User: The target is a ChsH2 C-terminal OB-fold domain-containing protein from Pseudomonadota: MTEPVESPLAIYRRHLGRGELAYQYDPVSGRAVFYPRVAEAGRSGLEWRISRGLGSVYATTAIGTRDGGEYNVALIDLDEGFRMMSRVEGLPANEVRIGTRVQVRMRASESDGVLPVFDPVAG

The starting nanobody, numbered sequentially along its chain, is: QVQLQESGGGLVQPGGSLRLSCAASGDADSVQFLGWYRQSPGKQRELVATILFLGITHHVYSVKGRFTISRENAKNAWYLQMNSLKPEDTGVYYCHALLSDSSESWGQGTQVTVSS

Backbone model:
Amino acid sequence: MTEPVESPLAIYRRHLGRGELAYQYDPVSGRAVFYPRVAEAGRSGLEWRISRGLGSVYATTAIGTRDGGEYNVALIDLDEGFRMMSRVEGLPANEVRIGTRVQVRMRASESDGVLPVFDPVAG
Amino acid sequence: QVQLQESGGGLVQPGGSLRLSCAASGDADSVQFLGWYRQSPGKQRELVATILFLGITHHVYSVKGRFTISRENAKNAWYLQMNSLKPEDTGVYYCHALLSDSSESWGQGTQVTVSS
């Protein structure tokens, strides 16, 4: 018998492997919490939830690459009330706008495993 | 709330190294990601590097291979190791955090001067 308790990061990554964007919910505050692990002082009983994956771009920036290309890094406000850093694909990096509606998609990466990214949605 | 305090800035010759530190106090376990930004004289504040809770880092091209962002969880501290410094790296360096409740916090900055 190995470890009896799975770490929050391991839980988050397992959900990513299933195509799910997991977050935590604090029933005491009634607010979504987004990071894979924390026991903040005074907090208890965080519940895991699965996001519907819909959100809006809150902030965005384009980052240049060695080859002269660009990719996007964005802060995404998920409809469940949490914010995360990710990237928006399916548009040129400099065409991603604040307020763009997006939906999560899981992208397999050999170096980083399964990562959530976001695509623009028609509405 | 989280309070951020930068340290480690100073005067250094080109080719030299500095290690910037960002110490978080208050609810530091709520930091979802941290970034280092810099502001050169007469320019807007620009991103230098970020580190996410998964350990994924991003570095802008102008510092890639020279600067490394890292985190020391036991001390609620983040670092920017700056090697092979150039005069164009001169500026005020700020740390910036996004917290789990979606609020943001900025440090007050530390001066880095690279003079030839």
């Amino acid at each position: 018998m190995t470890e009896p308790v799975e770490s929050p990061l391991a839980i988050y990554r397992r959900h990513l492997g299933r195509g799910e964007l997991a977050y935590q919910y604090d029933p005491v505050s009634g607010r979504a919490v987004f990071y894979p692990r924390v026991a903040e002082a005074g907090r208890s009983g965080l519940e895991w939830r699965i996001s519907r994956g819909l959100g809006s771009v809150y902030a965005t920036t384009a980052i240049g690459t060695r080859d002269g290309g660009e990719y996007n890094v964005a802060l995404i406000d998920l409809d469940e009330g949490f914010r995360m850093m990710s990237r928006v694909e399916g548009l040129p990096a400099n065409e991603v706008r604040i307020g763009t509606r997006v939906q999560v998609r899981m992208r397999a990466s050999e170096s980083d495993g399964v990562l959530p990214v976001f695509d623009p949605v028609a509405g | 709330q989280v309070q951020l305090q930068e340290s480690g800035g100073g005067l250094v010759q080109p080719g030299g190294s500095l290690r910037l530190s960002c110490a978080a106090s208050g609810d530091a376990d709520s930091v979802q990601f941290l970034g280092w930004y810099r502001q050169s004289p007469g320019k807007q504040r620009e991103l230098v590097a970020t580190i996410l809770f998964l350990g994924i880092t991003h570095h802008v091209y102008s510092v890639k291979g020279r600067f490394t962002i890292s985190r020391e969880n036991a001390k609620n501290a983040w670092y920017l190791q700056m090697n092979s410094l150039k005069p164009e790296d001169t500026g005020v360096y700020y740390c910036h955090a996004l917290l789990s409740d979606s609020s943001e916090s900025w440090g007050q900055g530390t001066q880095v001067t690279v003079s030839s």

All structures and outcomes here are computed, not measured.

Does the binder bind the target better with E104I?

Expert: No, it is predicted to bind worse. E104, in CDR3, only grazes the target's Y58 and R83, yet with isoleucine the binder has no reliable placement. Such faint contacts don't explain the loss. The start remains the running best.

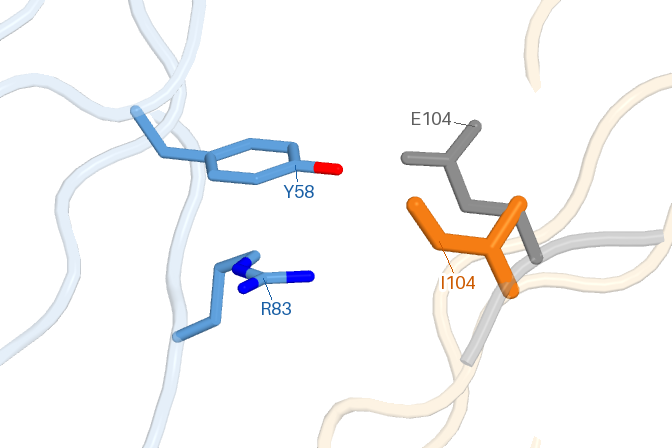
E104I beside target Y58 and R83, with the old side chain gray, the new one orange and target residues blue. The close-ups each come from a single predicted structure, whose polar contacts are dashed; the discussion ignores those that don't recur across predictions.

User: What would you expect F33T to do to binding strength?

Expert: Probably strengthen it. In CDR1, F33 lies against the target's L75 and M85. Threonine keeps only M85, while binder H58 gains contact with target R87. Shedding the ring may let the binder settle more comfortably. F33T enters the running best.

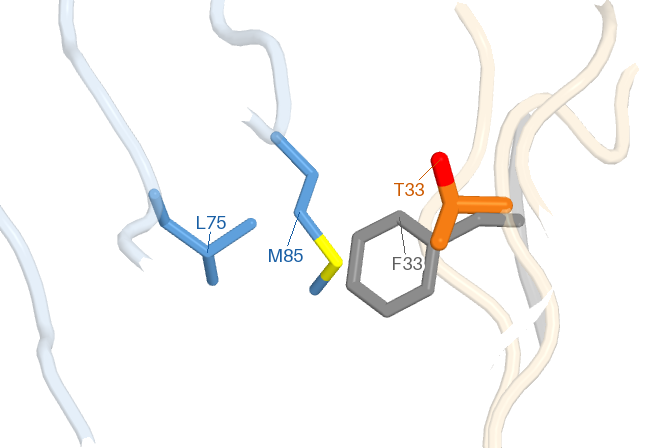
F33T with target L75 and M85.

User: What if L98E is applied to that design?

Expert: Expect much weaker binding. L98, in CDR3, rests against the target's R83, and the glutamate version finds no dependable pose. An acid beside arginine looks attractive, but leucine probably supplies a nonpolar surface that a charge cannot replace. L98 stays.

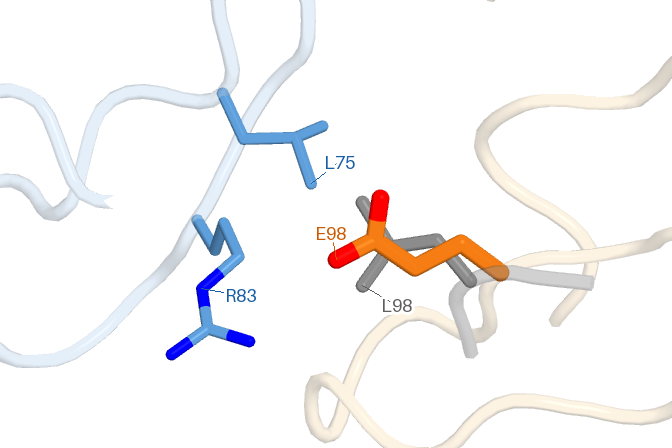
L98E with target L75 and R83.

User: Is binding better with H58I and S100N together?

Expert: No, the prediction is far worse. H58, in CDR2, hydrogen-bonds to the target's Y71 and also touches V73 and R87, while S100, in CDR3, makes a backbone-to-backbone hydrogen bond with target F34. The variant cannot be placed with confidence. Isoleucine's side chain cannot hydrogen-bond, but either swap could be responsible, and both are dropped.

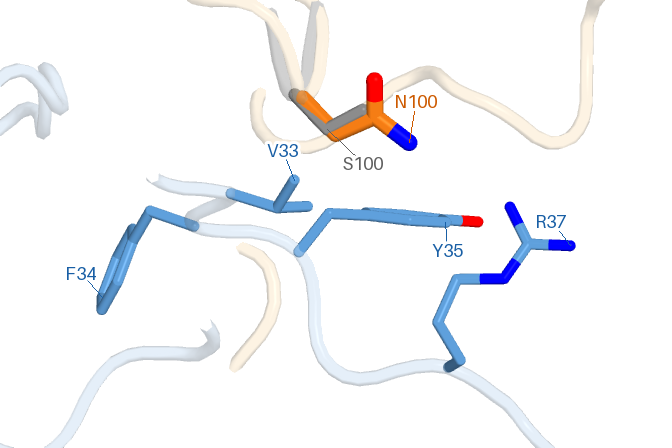
S100N with target V33, F34, Y35 and R37.

User: What should S30A plus I56V do to binding?

Expert: Probably strengthen it. Position 30, in CDR1, skims the target's R37 before and after, and position 56, in CDR2, keeps its contacts with target D112 and L115. Both side chains shrink a little, but the contacts neither explain the gain nor show which swap earns it. Both join the running best.

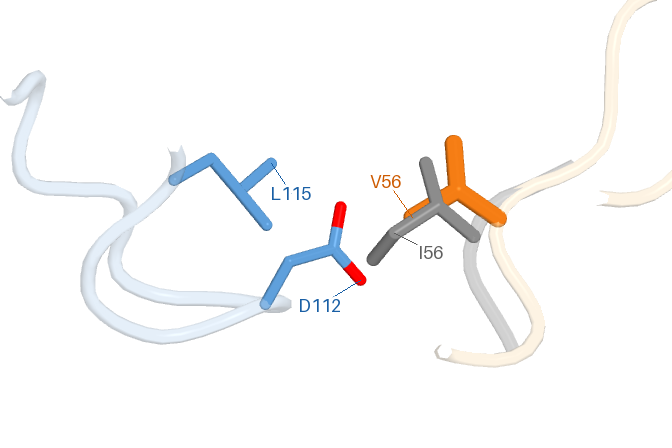
I56V with target D112 and L115.

User: What would you expect from S102G in the next step?

Expert: Weaker binding, likely. S102, in CDR3, hydrogen-bonds to the backbone of the target's R83. Glycine still bonds to R83 through its own backbone, but it has no hydroxyl and may loosen the loop. Serine is kept.

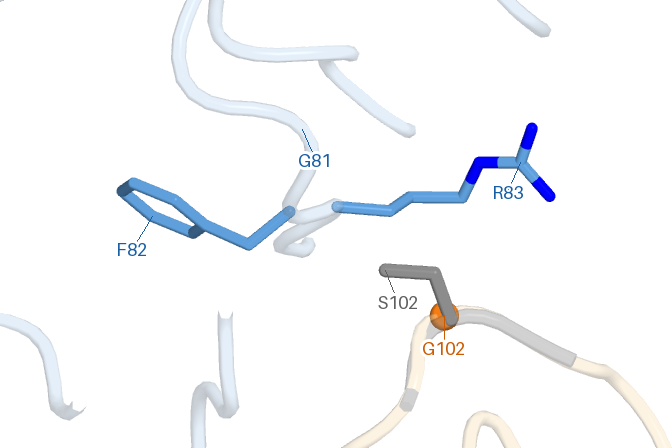
S102G with target G81, F82 and R83.

User: Does L98I improve binding?

Expert: No, it is modelled as worse. In the running best, L98 sits against the target's R83 and M84, whereas isoleucine meets L75 instead. Being hydrophobic seems insufficient here, since branching nearer the backbone changes what the side chain reaches. Leucine remains.

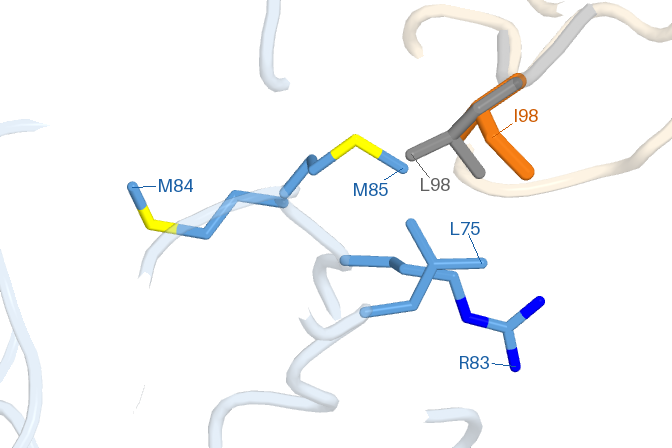
L98I with target L75, R83, M84 and M85.

User: What might L52F and L54F together do to binding strength?

Expert: Probably weaken it greatly. In CDR2, L52 touches the target's M85, and L54 nestles against helix residues L9, Y12 and R13. With two phenylalanines, no convincing complex emerges. The rings may crowd the interface, though their effects cannot be separated. Neither is kept.

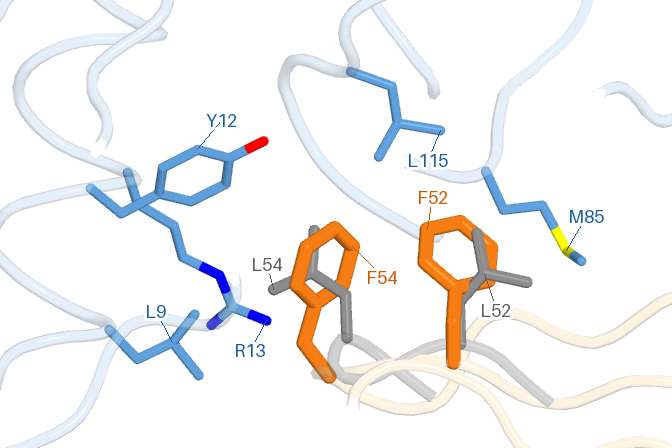
L52F and L54F with target L9, Y12, R13, M85 and L115.

User: What would you expect with D27E?

Expert: Expect roughly unchanged binding. D27, in CDR1, forms a salt bridge with the target's R37, while the longer glutamate holds no lasting contact. The bridge therefore seems to add little, as is common where water competes for charges. The running best keeps D27.

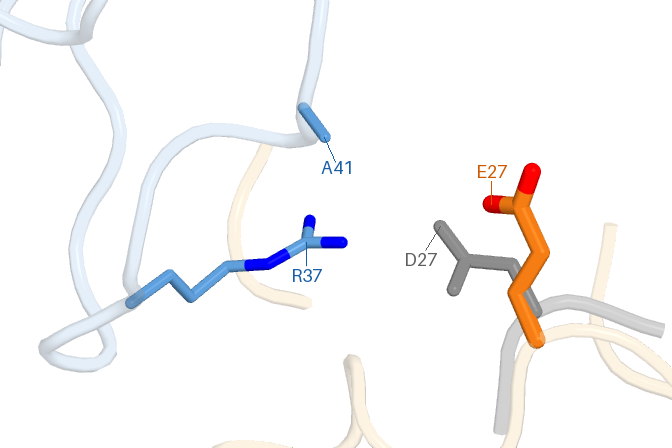
D27E with target R37 and A41.

User: Does the binder do better with S100V?

Expert: No, predicted binding is far worse. S100 has its backbone hydrogen bond to the target's F34 and also leans on R37. Valine loses both and touches target Y35 instead. Its branched side chain may push the backbones apart, so even a backbone bond can depend on the residue. S100 stays.

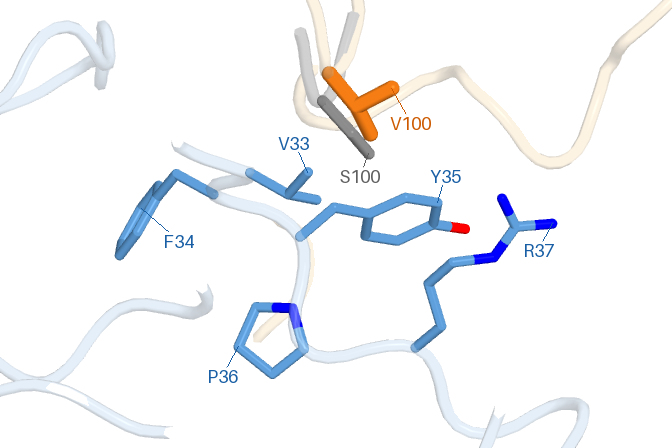
S100V with target V33, F34, Y35, P36 and R37.

User: What do you expect T33M with H59I to do?

Expert: Probably weaken binding. Methionine at 33 contacts the target's M85 just as threonine does, and position 59, in CDR2, only brushes target I63 either way. Extra bulk at 33 could be unwelcome, but the contacts reveal no cause and neither swap is isolated. Both are discarded.

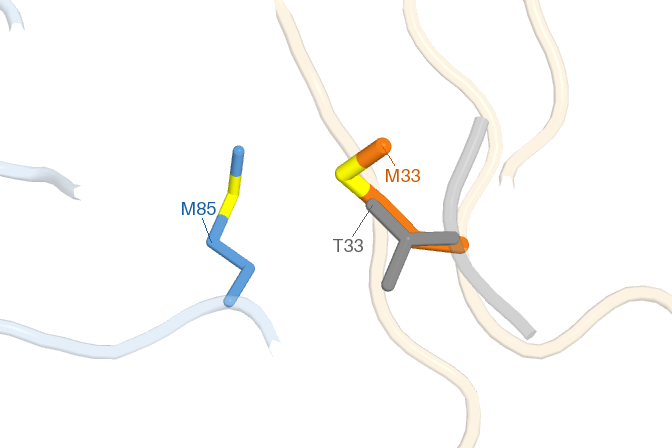
T33M with target M85.

User: And if D101Q is applied?

Expert: Expect far weaker binding. D101, in CDR3, has only a glancing contact with the target's A32, and glutamine a similar one with R31. Elsewhere, binder F53 loses target F34 and binder L54 loses target L9. Aspartate may support the loop shape or charge balance that seats the whole binder. It is retained.

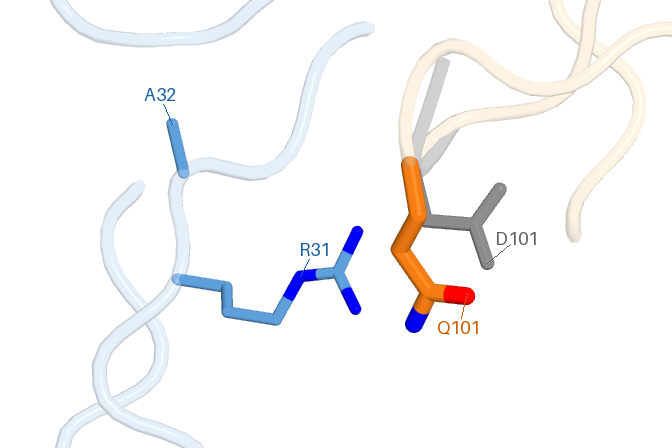
D101Q with target R31 and A32.

User: Is binding better with Q32L and T33W?

Expert: No, it is computed to be much worse. Q32, in CDR1, lies along the target's F34 and Y35 and hydrogen-bonds to the R83 backbone, while T33 meets target M85. The variant has no trustworthy pose. Leucine lacks the bonding amide and tryptophan adds considerable bulk, so either could be the cause. Neither carries forward.

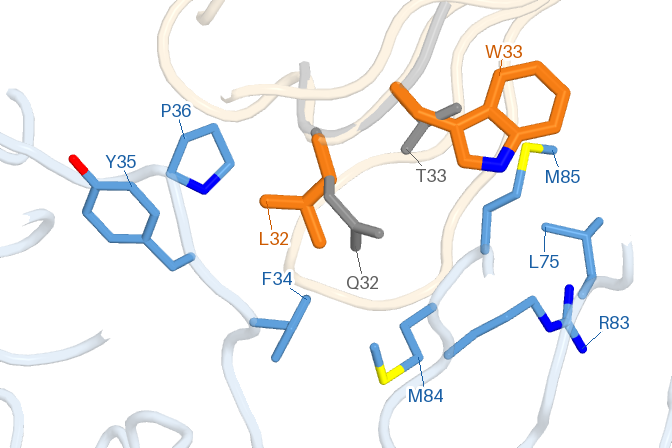
Q32L and T33W, laid onto the earlier design's pose, with target F34, Y35, L75, R83 and M85.

User: What would T33G plus H58K do to binding strength?

Expert: Probably weaken it sharply. Glycine all but loses threonine's contact with the target's M85. Lysine still touches target Y71 but gives up histidine's hydrogen bond to it and the contact with V73. New contacts, from binder L47 to target I63 and binder S102 to target R83, apparently don't compensate. Either swap may drive the loss, and the running best stands.

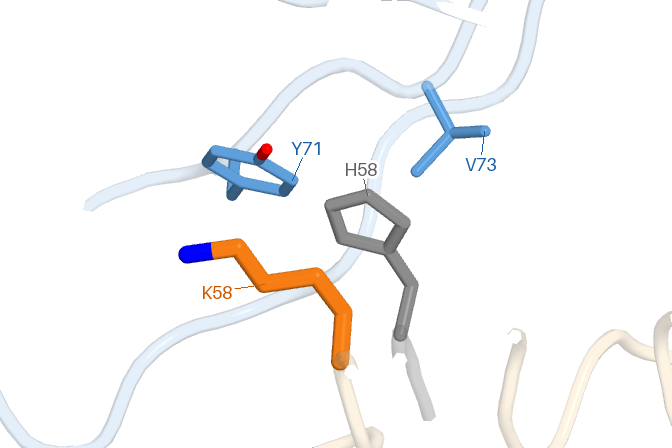
H58K with target Y71 and V73.

User: What would you expect from Q32F alone?

Expert: Much weaker binding, likely. Glutamine both touches the target's F34 and Y35 and bonds to the R83 backbone, whereas with phenylalanine the binder gets no credible placement. Despite the aromatic neighbours, this site seems to need a slim polar side chain that can satisfy the target's backbone. Q32 stays.

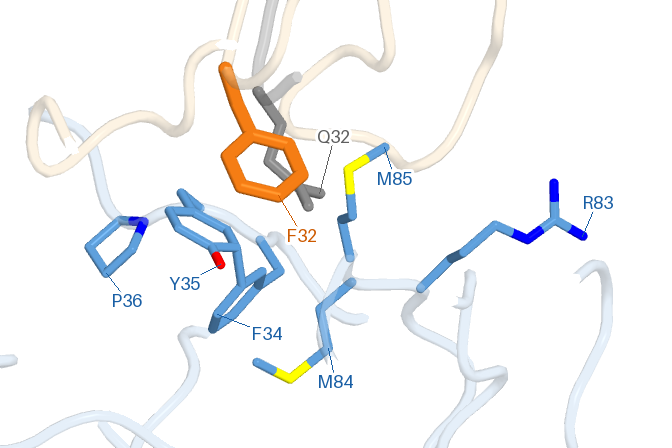
Q32F with target F34, Y35, P36, R83, M84 and M85.

User: Does L54M make binding better?

Expert: No, it is predicted to be about the same. Leucine touches the target's L9, Y12 and R13. Methionine keeps Y12 and trades the others for L16 and L115, suggesting that one nonpolar fit is as good as the other. The running best retains leucine.

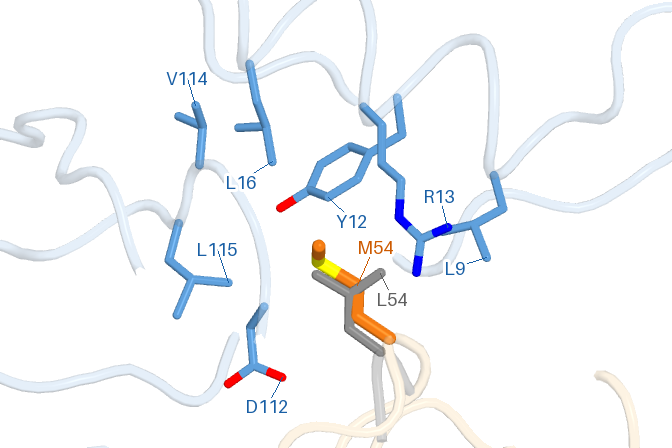
L54M with target L9, Y12, R13, L16 and L115.

User: What would you expect E104M to do?

Expert: Probably strengthen binding. In the running best, E104 forms a salt bridge with the target's R83. Methionine gives that up and lies against target Y58, where a flexible, sulfur-bearing chain suits an aromatic ring. Isoleucine fared worse here, albeit in the starting design, so reach and shape probably matter beyond hydrophobicity. E104M is carried forward.

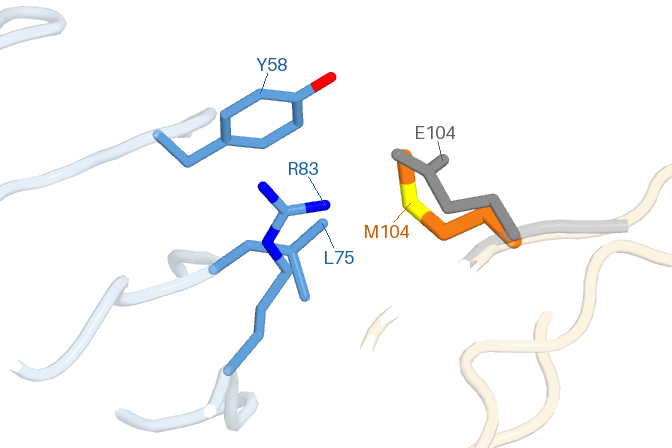
E104M with target Y58, L75 and R83.

User: Which design is best overall, and what does this target want from a binder?

Expert: The best carries S30A, F33T, I56V and E104M. It is predicted to bind far better than the start, with moderate confidence in the modelled interface. Its sequence is: QVQLQESGGGLVQPGGSLRLSCAASGDADAVQTLGWYRQSPGKQRELVATILFLGVTHHVYSVKGRFTISRENAKNAWYLQMNSLKPEDTGVYYCHALLSDSSMSWGQGTQVTVSS

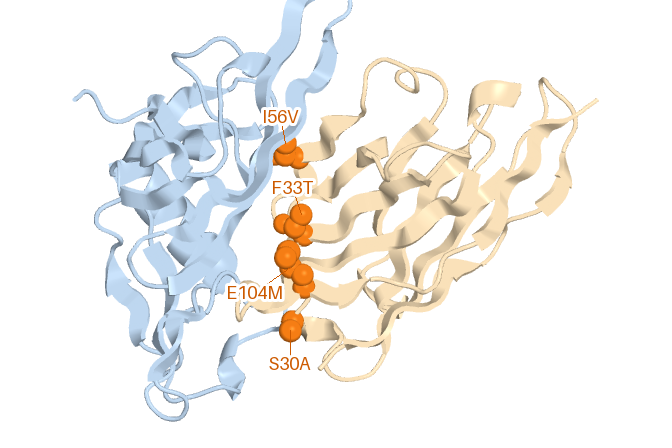
The whole final complex, with the target pale blue, the binder pale orange and side chains that differ from the start as orange spheres.

The predictions favor keeping the hydrogen bonds to the target's F34 and R83, made by the binder's Q32, S100 and S102. Binder H58 bonds to target Y71 and is worth keeping too, though it is only swapped in pairs. D101 appears important despite having little direct contact.

Around these, they favor nonpolar contacts of the right shape: leucine at binder position 98 against target R83 and M84, methionine at 104 against target Y58, and leucine or methionine at 54 against target Y12. Threonine at 33 suits target M85, which binder L52 also touches. Binder F53 covers target L9, Y12, F34 and Y35, and V56 meets target D112 and L115, although neither is varied alone.

They disfavor phenylalanine at 32 or 33, two added rings at 52 and 54, glutamate or isoleucine at 98, valine at 100, glutamine at 101, glycine at 102 and isoleucine at 104. The salt bridges from binder positions 27 and 104 look dispensable, so backbone hydrogen bonds and a close fit deserve priority over pairing charges.